Nanobody swaps against an Actinomycetes transcriptional regulator

The surface this nanobody covered was one face of a helix and the neighbouring strands of a transcriptional regulator from Actinomycetes, a patch of small hydrophobic side chains among polar and charged ones. Every structure and outcome below came from computer prediction, not from the bench.

Target sequence: MGLSGRCRALRLRTHPPASLLDSAVNVSESGSAHKSRLNDAFSSLPRLKVAAFLAGCDEAEFAAVAMATDTPASALSKAAARLVEENYLSVRKGHVGRRPRTWLSLTEEGRQAFSEHMDSLKRLTALGVTHARESGS

Starting nanobody: QVQLQESGGGLVQAGGSLRLSCAASGYTDDILAMGWYRQAPGKEREFVAAILVFDYTKYADSVKGRFTISRDNAKNTVYLQMNSLKPEDTAVYYCAAGRGRYDKYAYWGQGTQVTVSS

The two are predicted to dock like this:
């Protein structure tokens, strides 16, 4: 029996890669604050894992998300509600036979916010590389 | 489209209680949050309470412990039980509904006046 949710392997449309020179390795004080900002909505492990999993899917059933992310149902409910509060996650009620089912998906805003969050993490990594090269350490 | 109908406002003495109701009708499939906002004369509209999917609730600090939000899904109705009312709670109370954040709510009711006399 496969996953009970519908999780197609649809690639998320990511932002075009930032210019390699936008990860630029230069951190101007005004520019770096804006470009490096991480999103607090993804700051807890449950919210991060759920967003990361759903980023690869059109939607997935609640139970499948819980299983795939190793997240207890109560923690998933809280994480999902917090992401709904940010307008990043959507919930669809449906049925499989006569049993009610709940489906989770990232909203368009949530997909964009998560992609930007991941890009910001990549930029921080790039800054570390640049610092090491400049300092000769 | 979603229509929201508030009821239950009125005049009450300080220390008293009121229960507001907000019934939602129309295409409610995309409604993941319903809540209450209030606006006193000369002030900006402020958040009061919300109930989200999975019965997750939030309250403004000024009303915690005194107000309780709840939902009757069979009636598509959200309630705000307001206890221990203070003159500072005097405002027009608006029901709102949407997908999540209160600043992203797409649907608003017309408001119901709550007046708390000292």
């Amino acid at each position: 029996m496969g996953l009970s949710g519908r999780c197609r392997a649809l690639r998320l449309r990511t932002h075009p890669p930032a210019s390699l020179l936008d990860s630029a390795v230069n951190v101007s004080e005004s520019g770096s604050a804006h470009k490096s900002r991480l999103n607090d909505a993804f700051s807890s492990l449950p919210r991060l894992k759920v967003a990361a999993f759903l980023a690869g899917c059109d939607e997935a059933e609640f139970a499948a998300v819980a299983m795939a992310t190793d997240t207890p149902a109560s923690a998933l409910s809280k994480a999902a509600a917090r992401l709904v509060e940010e307008n990043y996650l959507s919930v669809r009620k449906g049925h499989v036979g006569r049993r009610p089912r709940t489906w989770l998906s990232l909203t368009e805003e949530g997909r964009q916010a998560f992609s930007e969050h991941m890009d910001s993490l990549k930029r921080l990594t790039a800054l570390g590389v640049t610092h090491a090269r400049e300092s000769g350490s | 489209q979603v229509q929201l109908q508030e009821s239950g406002g009125g005049l009450v003495q300080a220390g008293g209680s009121l229960r507001l109701s907000c019934a939602a009708s129309g295409y409610t499939d995309d409604i993941l949050a319903m809540g209450w906002y209030r606006q006193a004369p000369g002030k900006e509209r402020e958040f009061v309470a919300a109930i989200l999917v999975f019965d997750y609730t939030k309250y403004a600090d000024s009303v915690k412990g005194r107000f309780t939000i709840s939902r009757d899904n069979a009636k598509n109705t959200v309630y705000l039980q307001m206890n221990s009312l203070k003159p500072e709670d005097t405002a027009v109370y608006y029901c709102a509904a949407g997908r999540g954040r209160y600043d992203k709510y797409a649907y608003w009711g017309q408001g119901t006046q709550v007046t708390v006399s000292s």

Numbering runs sequentially along each chain, without an antibody scheme. At the start, the binder's Leu32 in CDR1 lay on the target's strand, CDR2 spanned helix and strands, and the binder's Lys58 and Arg101 met the target's Glu85. Each mutant was built on and compared with the best design so far, the parent, and its swaps were kept only if it did better. Below, swapped residues are always the binder's, and the partners they touch are the target's.

1. What tryptophan in place of Asp30, asparagine in place of Leu32 and asparagine in place of Tyr102 did, basically, was boost predicted binding. Asn32 kept leucine's packing on Val84, Ser90 and Val91 and added a hydrogen bond to the Val91 backbone, a natural job for an amide beside a strand. The other positions had lacked steady contacts; now Trp30 grazed Val91 and the backbone of Asn102 bonded to Asn87. The pose also shifted, so no single swap could take the credit. This became the parent.

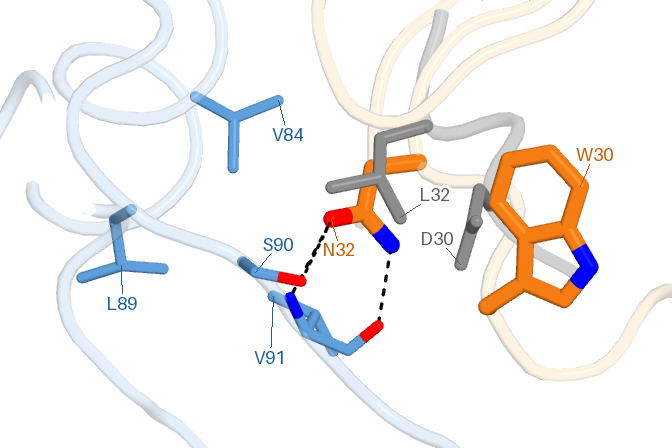
Asparagine in place of Leu32 and tryptophan in place of Asp30 near target Val84, Ser90 and Val91, with old side chains gray, new ones orange and target residues blue. Each close-up shows one of several predicted models, with close polar atoms joined by dashes; the text counts only contacts that most of the models share.

2. For predicted binding, serine in place of Asp29, asparagine in place of Phe54 and glutamate in place of Tyr56 were very detrimental. The model found no reliable placement. Phe54 had rested on Phe62 and Ser77, and Tyr56 on Ser77, Lys78 and Ala81, so losing both rings probably mattered more than losing the light touch of Asp29.

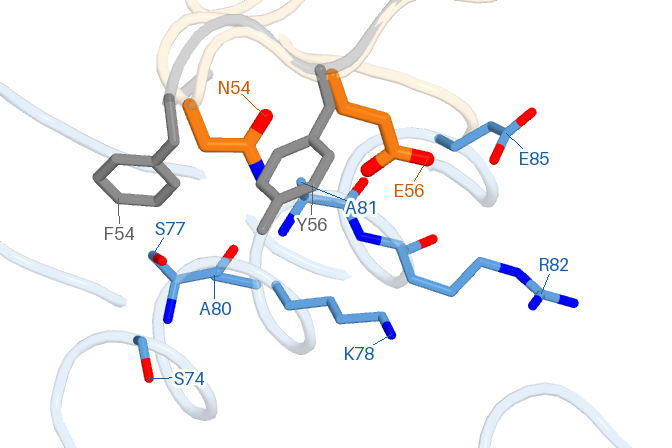
Asparagine in place of Phe54 and glutamate in place of Tyr56, laid onto the parent's pose near target Ser77, Lys78 and Ala81.

3. The binder with isoleucine in place of Asp29, tryptophan in place of Tyr56 and glutamate in place of Arg101 was a far weaker predicted hit than the parent. It had no convincing pose. Arg101 had formed a salt bridge with Glu85, and an acid there would be expected to repel that partner.

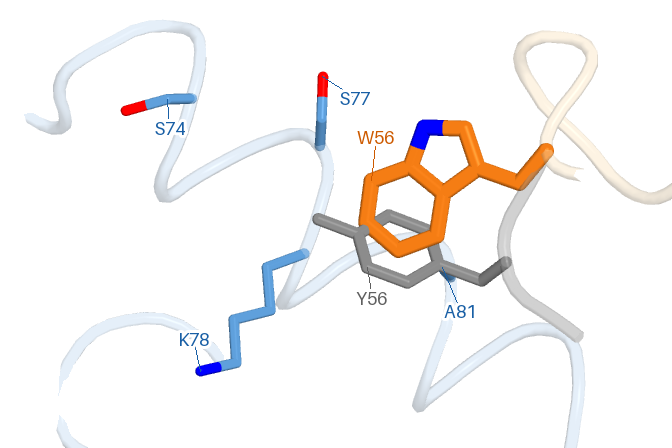
Tryptophan in place of Tyr56, near target Ser77, Lys78 and Ala81.

4. Binding-wise, the mutant with tyrosine in place of Leu52 and threonine in place of Gly100 was predicted to be impaired. Tyr52 lay against Glu85 as leucine had, and Thr100 pressed on Asn87, which glycine had only brushed. Nearby, the binder's Phe54 gained Ala80 but its Val53 lost Ala81, so the extra bulk may have nudged CDR2.

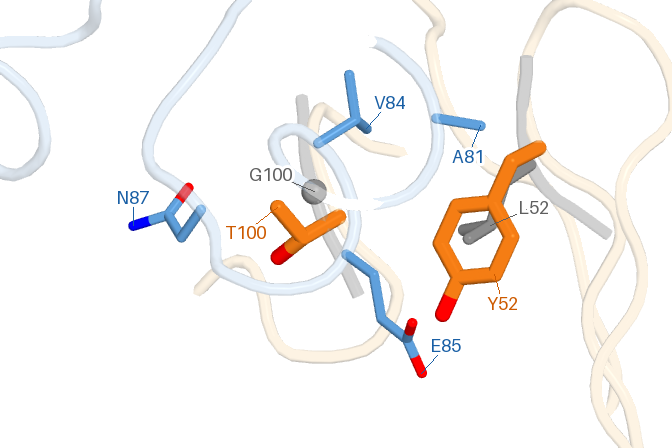
Tyrosine in place of Leu52 and threonine in place of Gly100, near target Glu85 and Asn87.

5. Arginine in place of Thr28, methionine in place of Leu52 and proline in place of Phe54 basically cut predicted binding sharply. No dependable complex emerged. Thr28 had made no steady contact, and methionine resembles leucine, leaving proline the main suspect: it removed the ring against Phe62 and would constrain the loop.

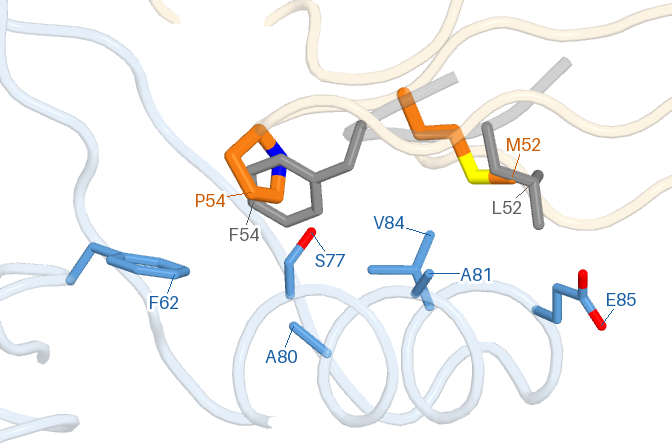
Proline in place of Phe54 and methionine in place of Leu52, near target Phe62, Ser77 and Glu85.

6. Leucine in place of each of Phe54, Gly100 and Asn102 was strongly detrimental to modelled binding. The nanobody could not be placed with confidence. Leucine is hydrophobic but lacks the flat face that had met Phe62, and the two CDR3 leucines may have crowded the loop beside Asn87.

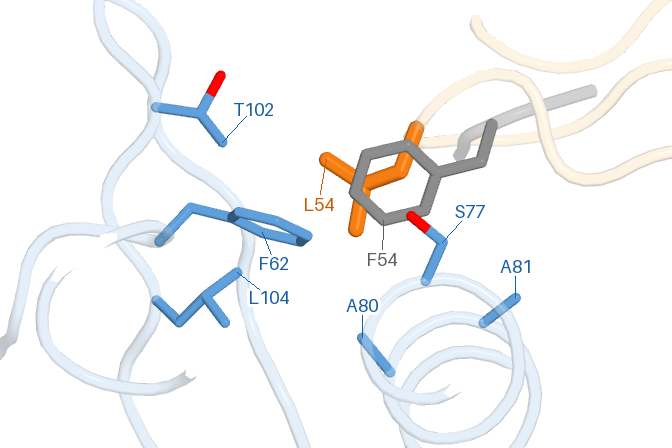
Leucine in place of Phe54, near target Phe62, Ser77 and Ala80.

7. With glutamine in place of Arg99 and threonine in place of Gly100, the binder was a weaker predicted hit. Position 99 traded faint contact with Val84 and Leu89 for faint contact with Ser90, and Thr100 packed on and hydrogen-bonded to Asn87. However, the binder's Asn32 lost Val84 and its Arg101 lost the Glu85 salt bridge, which may have outweighed the new bond.

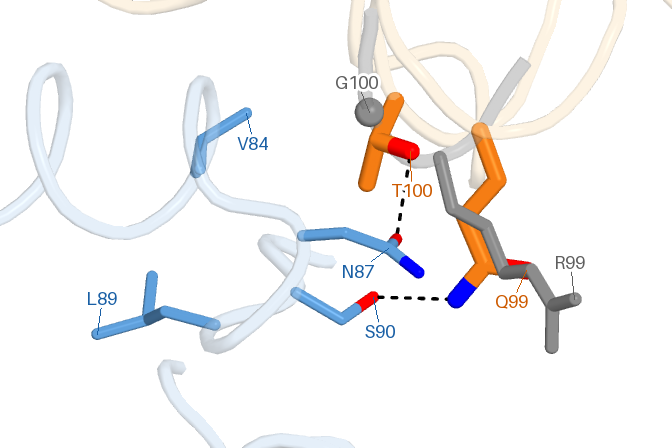
Glutamine in place of Arg99 and threonine in place of Gly100, near target Val84, Asn87 and Ser90.

8. Binding-wise, the mutant with asparagine in place of Asp29 and tryptophan in place of Tyr56 was modelled as impaired. Asn29 skimmed Val91, Arg92 and Lys93 as before, but without a negative charge near those basic residues. Trp56 kept Lys78 and Ala81 and lost Ser77, while the binder's Phe54 picked up the target's Thr102. Either the lost charge or the bulkier ring could have been responsible.

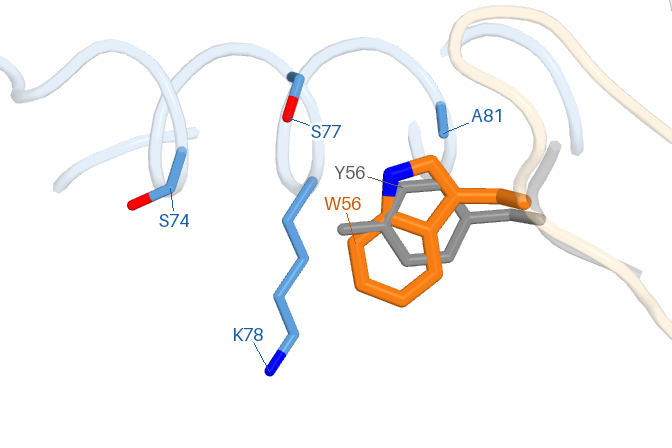
Tryptophan in place of Tyr56, beside target Ser77, Lys78 and Ala81.

9. What histidine in place of Asn32, arginine in place of Phe54 and leucine in place of Gly100 did was reduce predicted binding greatly. The pose became uncertain. Histidine may not have reproduced asparagine's bond to the Val91 backbone, and arginine brought a charge to the largely nonpolar spot by Phe62.

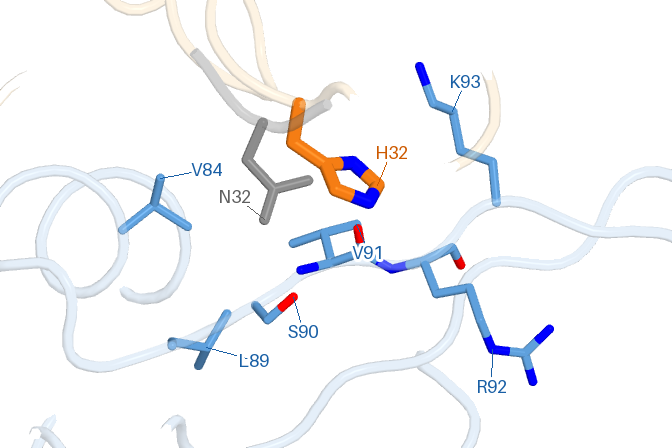
Histidine in place of Asn32, laid onto the parent's pose near target Val84, Ser90 and Val91.

10. For computed binding, tyrosine in place of both Trp30 and Phe54 was beneficial. Tyr30 packed on Arg92, where tryptophan had only grazed Val91. Tyr54 kept Phe62 and Ser77, added Ala80 and Val91, and hydrogen-bonded to the target's Thr102, suggesting a hydrophobic recess with a polar partner for the hydroxyl. The binder's Asn32 let go of Ser90. Both tyrosines went into the new parent.

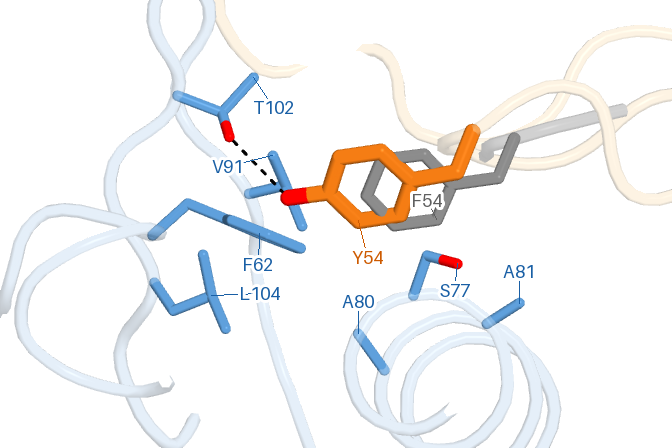
Tyrosine in place of Phe54, among target Phe62, Ser77, Ala80, Val91 and Thr102.

11. The binder with glutamate in place of Leu52, alanine in place of Val53 and phenylalanine in place of Asn102 was a much weaker hit in the prediction. No credible pose remained. Leu52 had touched Glu85, an unwelcoming neighbour for another acid, and alanine probably left a gap where Val53 had met Ala81, Val84 and Val91. Asn102 had been only marginally in contact.

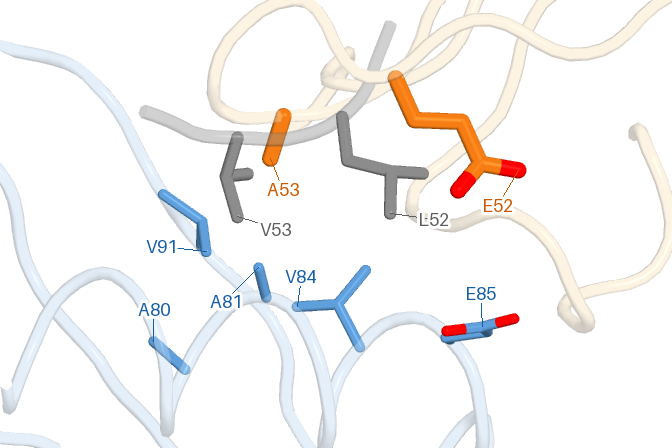
Glutamate in place of Leu52 and alanine in place of Val53, near target Ala81, Val84, Glu85 and Val91.

12. Binding-wise, glutamate in place of Asp29, aspartate in place of Tyr30 and phenylalanine in place of Tyr54 gave a predicted impairment. Position 29 lost the backbone-to-backbone hydrogen bond it had by then with Lys93, and Asp30 did not hold Arg92 despite their opposite charges. Phe54 kept the packing but had no hydroxyl for the target's Thr102. All three losses could have contributed.

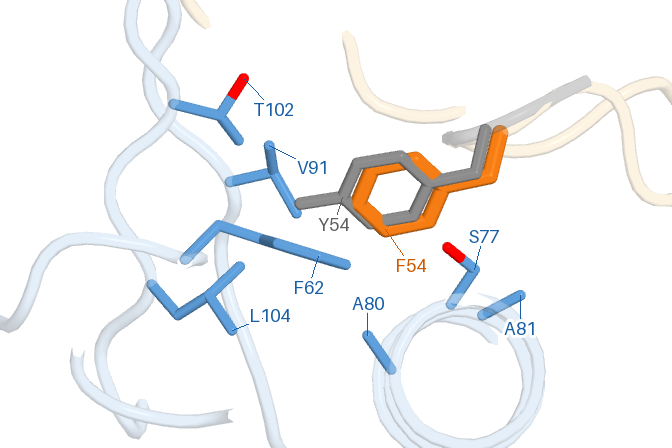
Phenylalanine in place of Tyr54, among target Phe62, Ala80, Val91 and Thr102.

13. Alanine in place of Thr28, leucine in place of Tyr30 and arginine in place of Tyr54 basically lowered expected binding by a wide margin. The model settled on no clear arrangement. Thr28 had only brushed Lys93, so the likelier causes were losing the ring on Arg92 and putting a charge into the recess by Phe62.

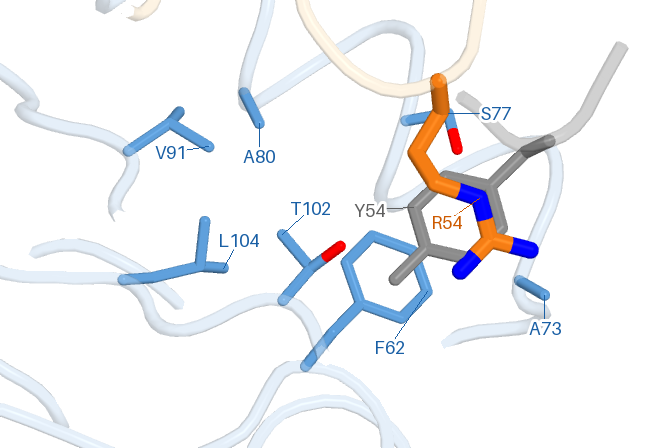
Arginine in place of Tyr54, near target Phe62, Ala80, Val91 and Thr102.

14. For predicted binding, alanine in place of Asn32 and phenylalanine in place of Val53 were highly detrimental. The docking was unreliable. Alanine's side chain could not bond to the Val91 backbone, and phenylalanine was probably too large for valine's place among Ala81, Val84 and Val91.

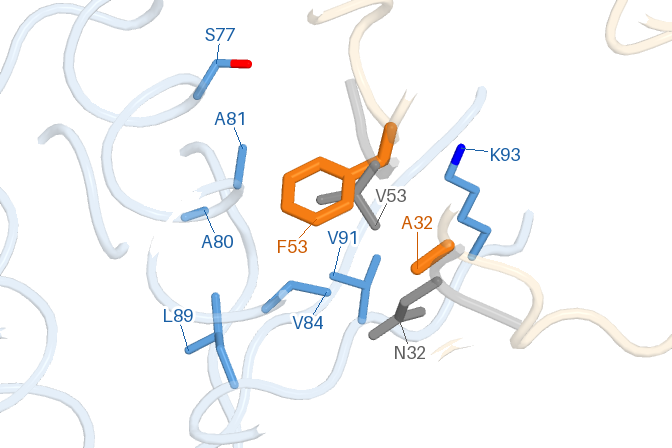
Alanine in place of Asn32 and phenylalanine in place of Val53, near target Ala81, Val84 and Val91.

15. The binder with arginine in place of Lys58, histidine in place of Arg99 and tryptophan in place of Arg101 was a stronger predicted hit. Arg58 preserved the packing and salt bridge with Glu85, while His99 dropped a faint touch on Val84. Trp101 gave up its position's salt bridge but still lay on Glu85, and its backbone bonded to Asn87. Apparently Glu85 did not need a positive partner at both positions. All three swaps were carried forward.

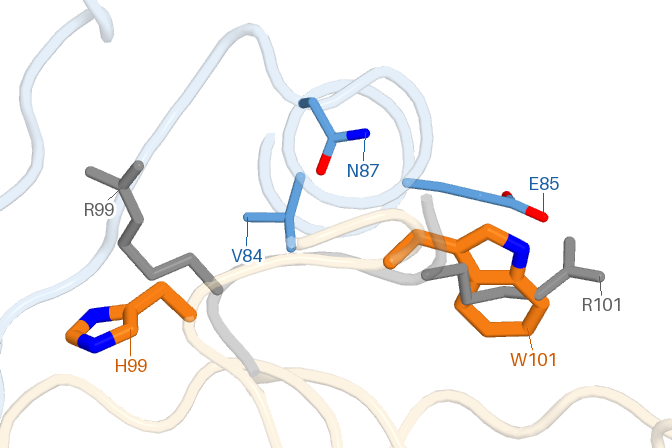
Histidine in place of Arg99 and tryptophan in place of Arg101, near target Val84, Glu85 and Asn87.

16. Binding-wise, the mutant with phenylalanine in place of Leu52 and glycine in place of Tyr54 was predicted to be badly impaired. It yielded no trustworthy pose. Glycine removed the ring in the recess and its bond to the target's Thr102, probably a bigger change than enlarging Leu52, which had only skimmed Ala81 and Glu85.

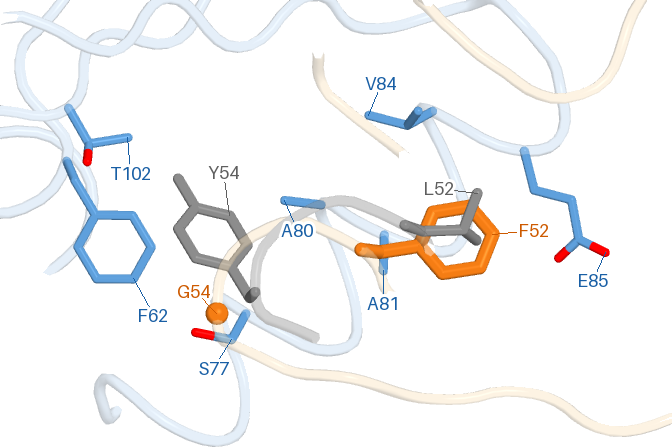
Phenylalanine in place of Leu52 and glycine in place of Tyr54, near target Phe62, Ala81, Glu85 and Thr102.

17. What tryptophan in place of Tyr54, valine in place of Tyr56 and threonine in place of Gly100 did was reduce modelled binding steeply. Trp54 stayed in the recess and reached Ala81 but lost the target's Thr102. Tyr56 had packed along the helix and hydrogen-bonded to Ser77 and the Lys78 backbone, whereas valine merely grazed Ala81. Thr100 again leaned on Asn87, evidently without making up the loss.

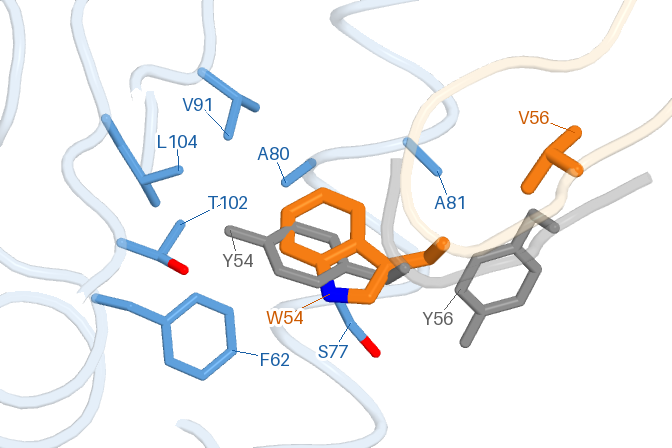
Tryptophan in place of Tyr54 and valine in place of Tyr56, near target Phe62, Ser77, Ala81 and Thr102.

The best design overall was mutant 15, which had a confidently modelled interface and was predicted to bind far better than the start. It had gained Tyr30, Asn32, Tyr54, Arg58, His99, Trp101 and Asn102.

Final nanobody: QVQLQESGGGLVQAGGSLRLSCAASGYTDYINAMGWYRQAPGKEREFVAAILVYDYTRYADSVKGRFTISRDNAKNTVYLQMNSLKPEDTAVYYCAAGHGWNDKYAYWGQGTQVTVSS

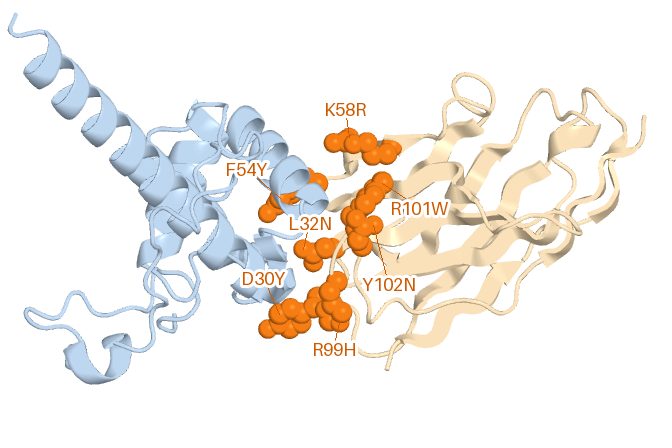
The final complex, with the target pale blue, the binder pale orange and side chains that differ from the start as orange spheres.

For this target, the predictions favored an interface centred on CDR2. That meant tyrosine at binder position 54 to fill the recess by Phe62 and reach the target's Thr102, tyrosine at 56 along the helix, and a compact valine at 53. Along the strand, they favored the binder's Asp29 by Lys93, a ring at 30 on Arg92, and Asn32 bonded to the Val91 backbone. The target's Glu85 suited a positive side chain at 58 and tryptophan at 101.

They disfavored nonaromatic residues at binder position 54, resizing 53, replacing Tyr56, acids at 52 or 101 beside Glu85, and threonine or leucine in place of Gly100. Since every mutant combined swaps, each of these preferences remained an inference.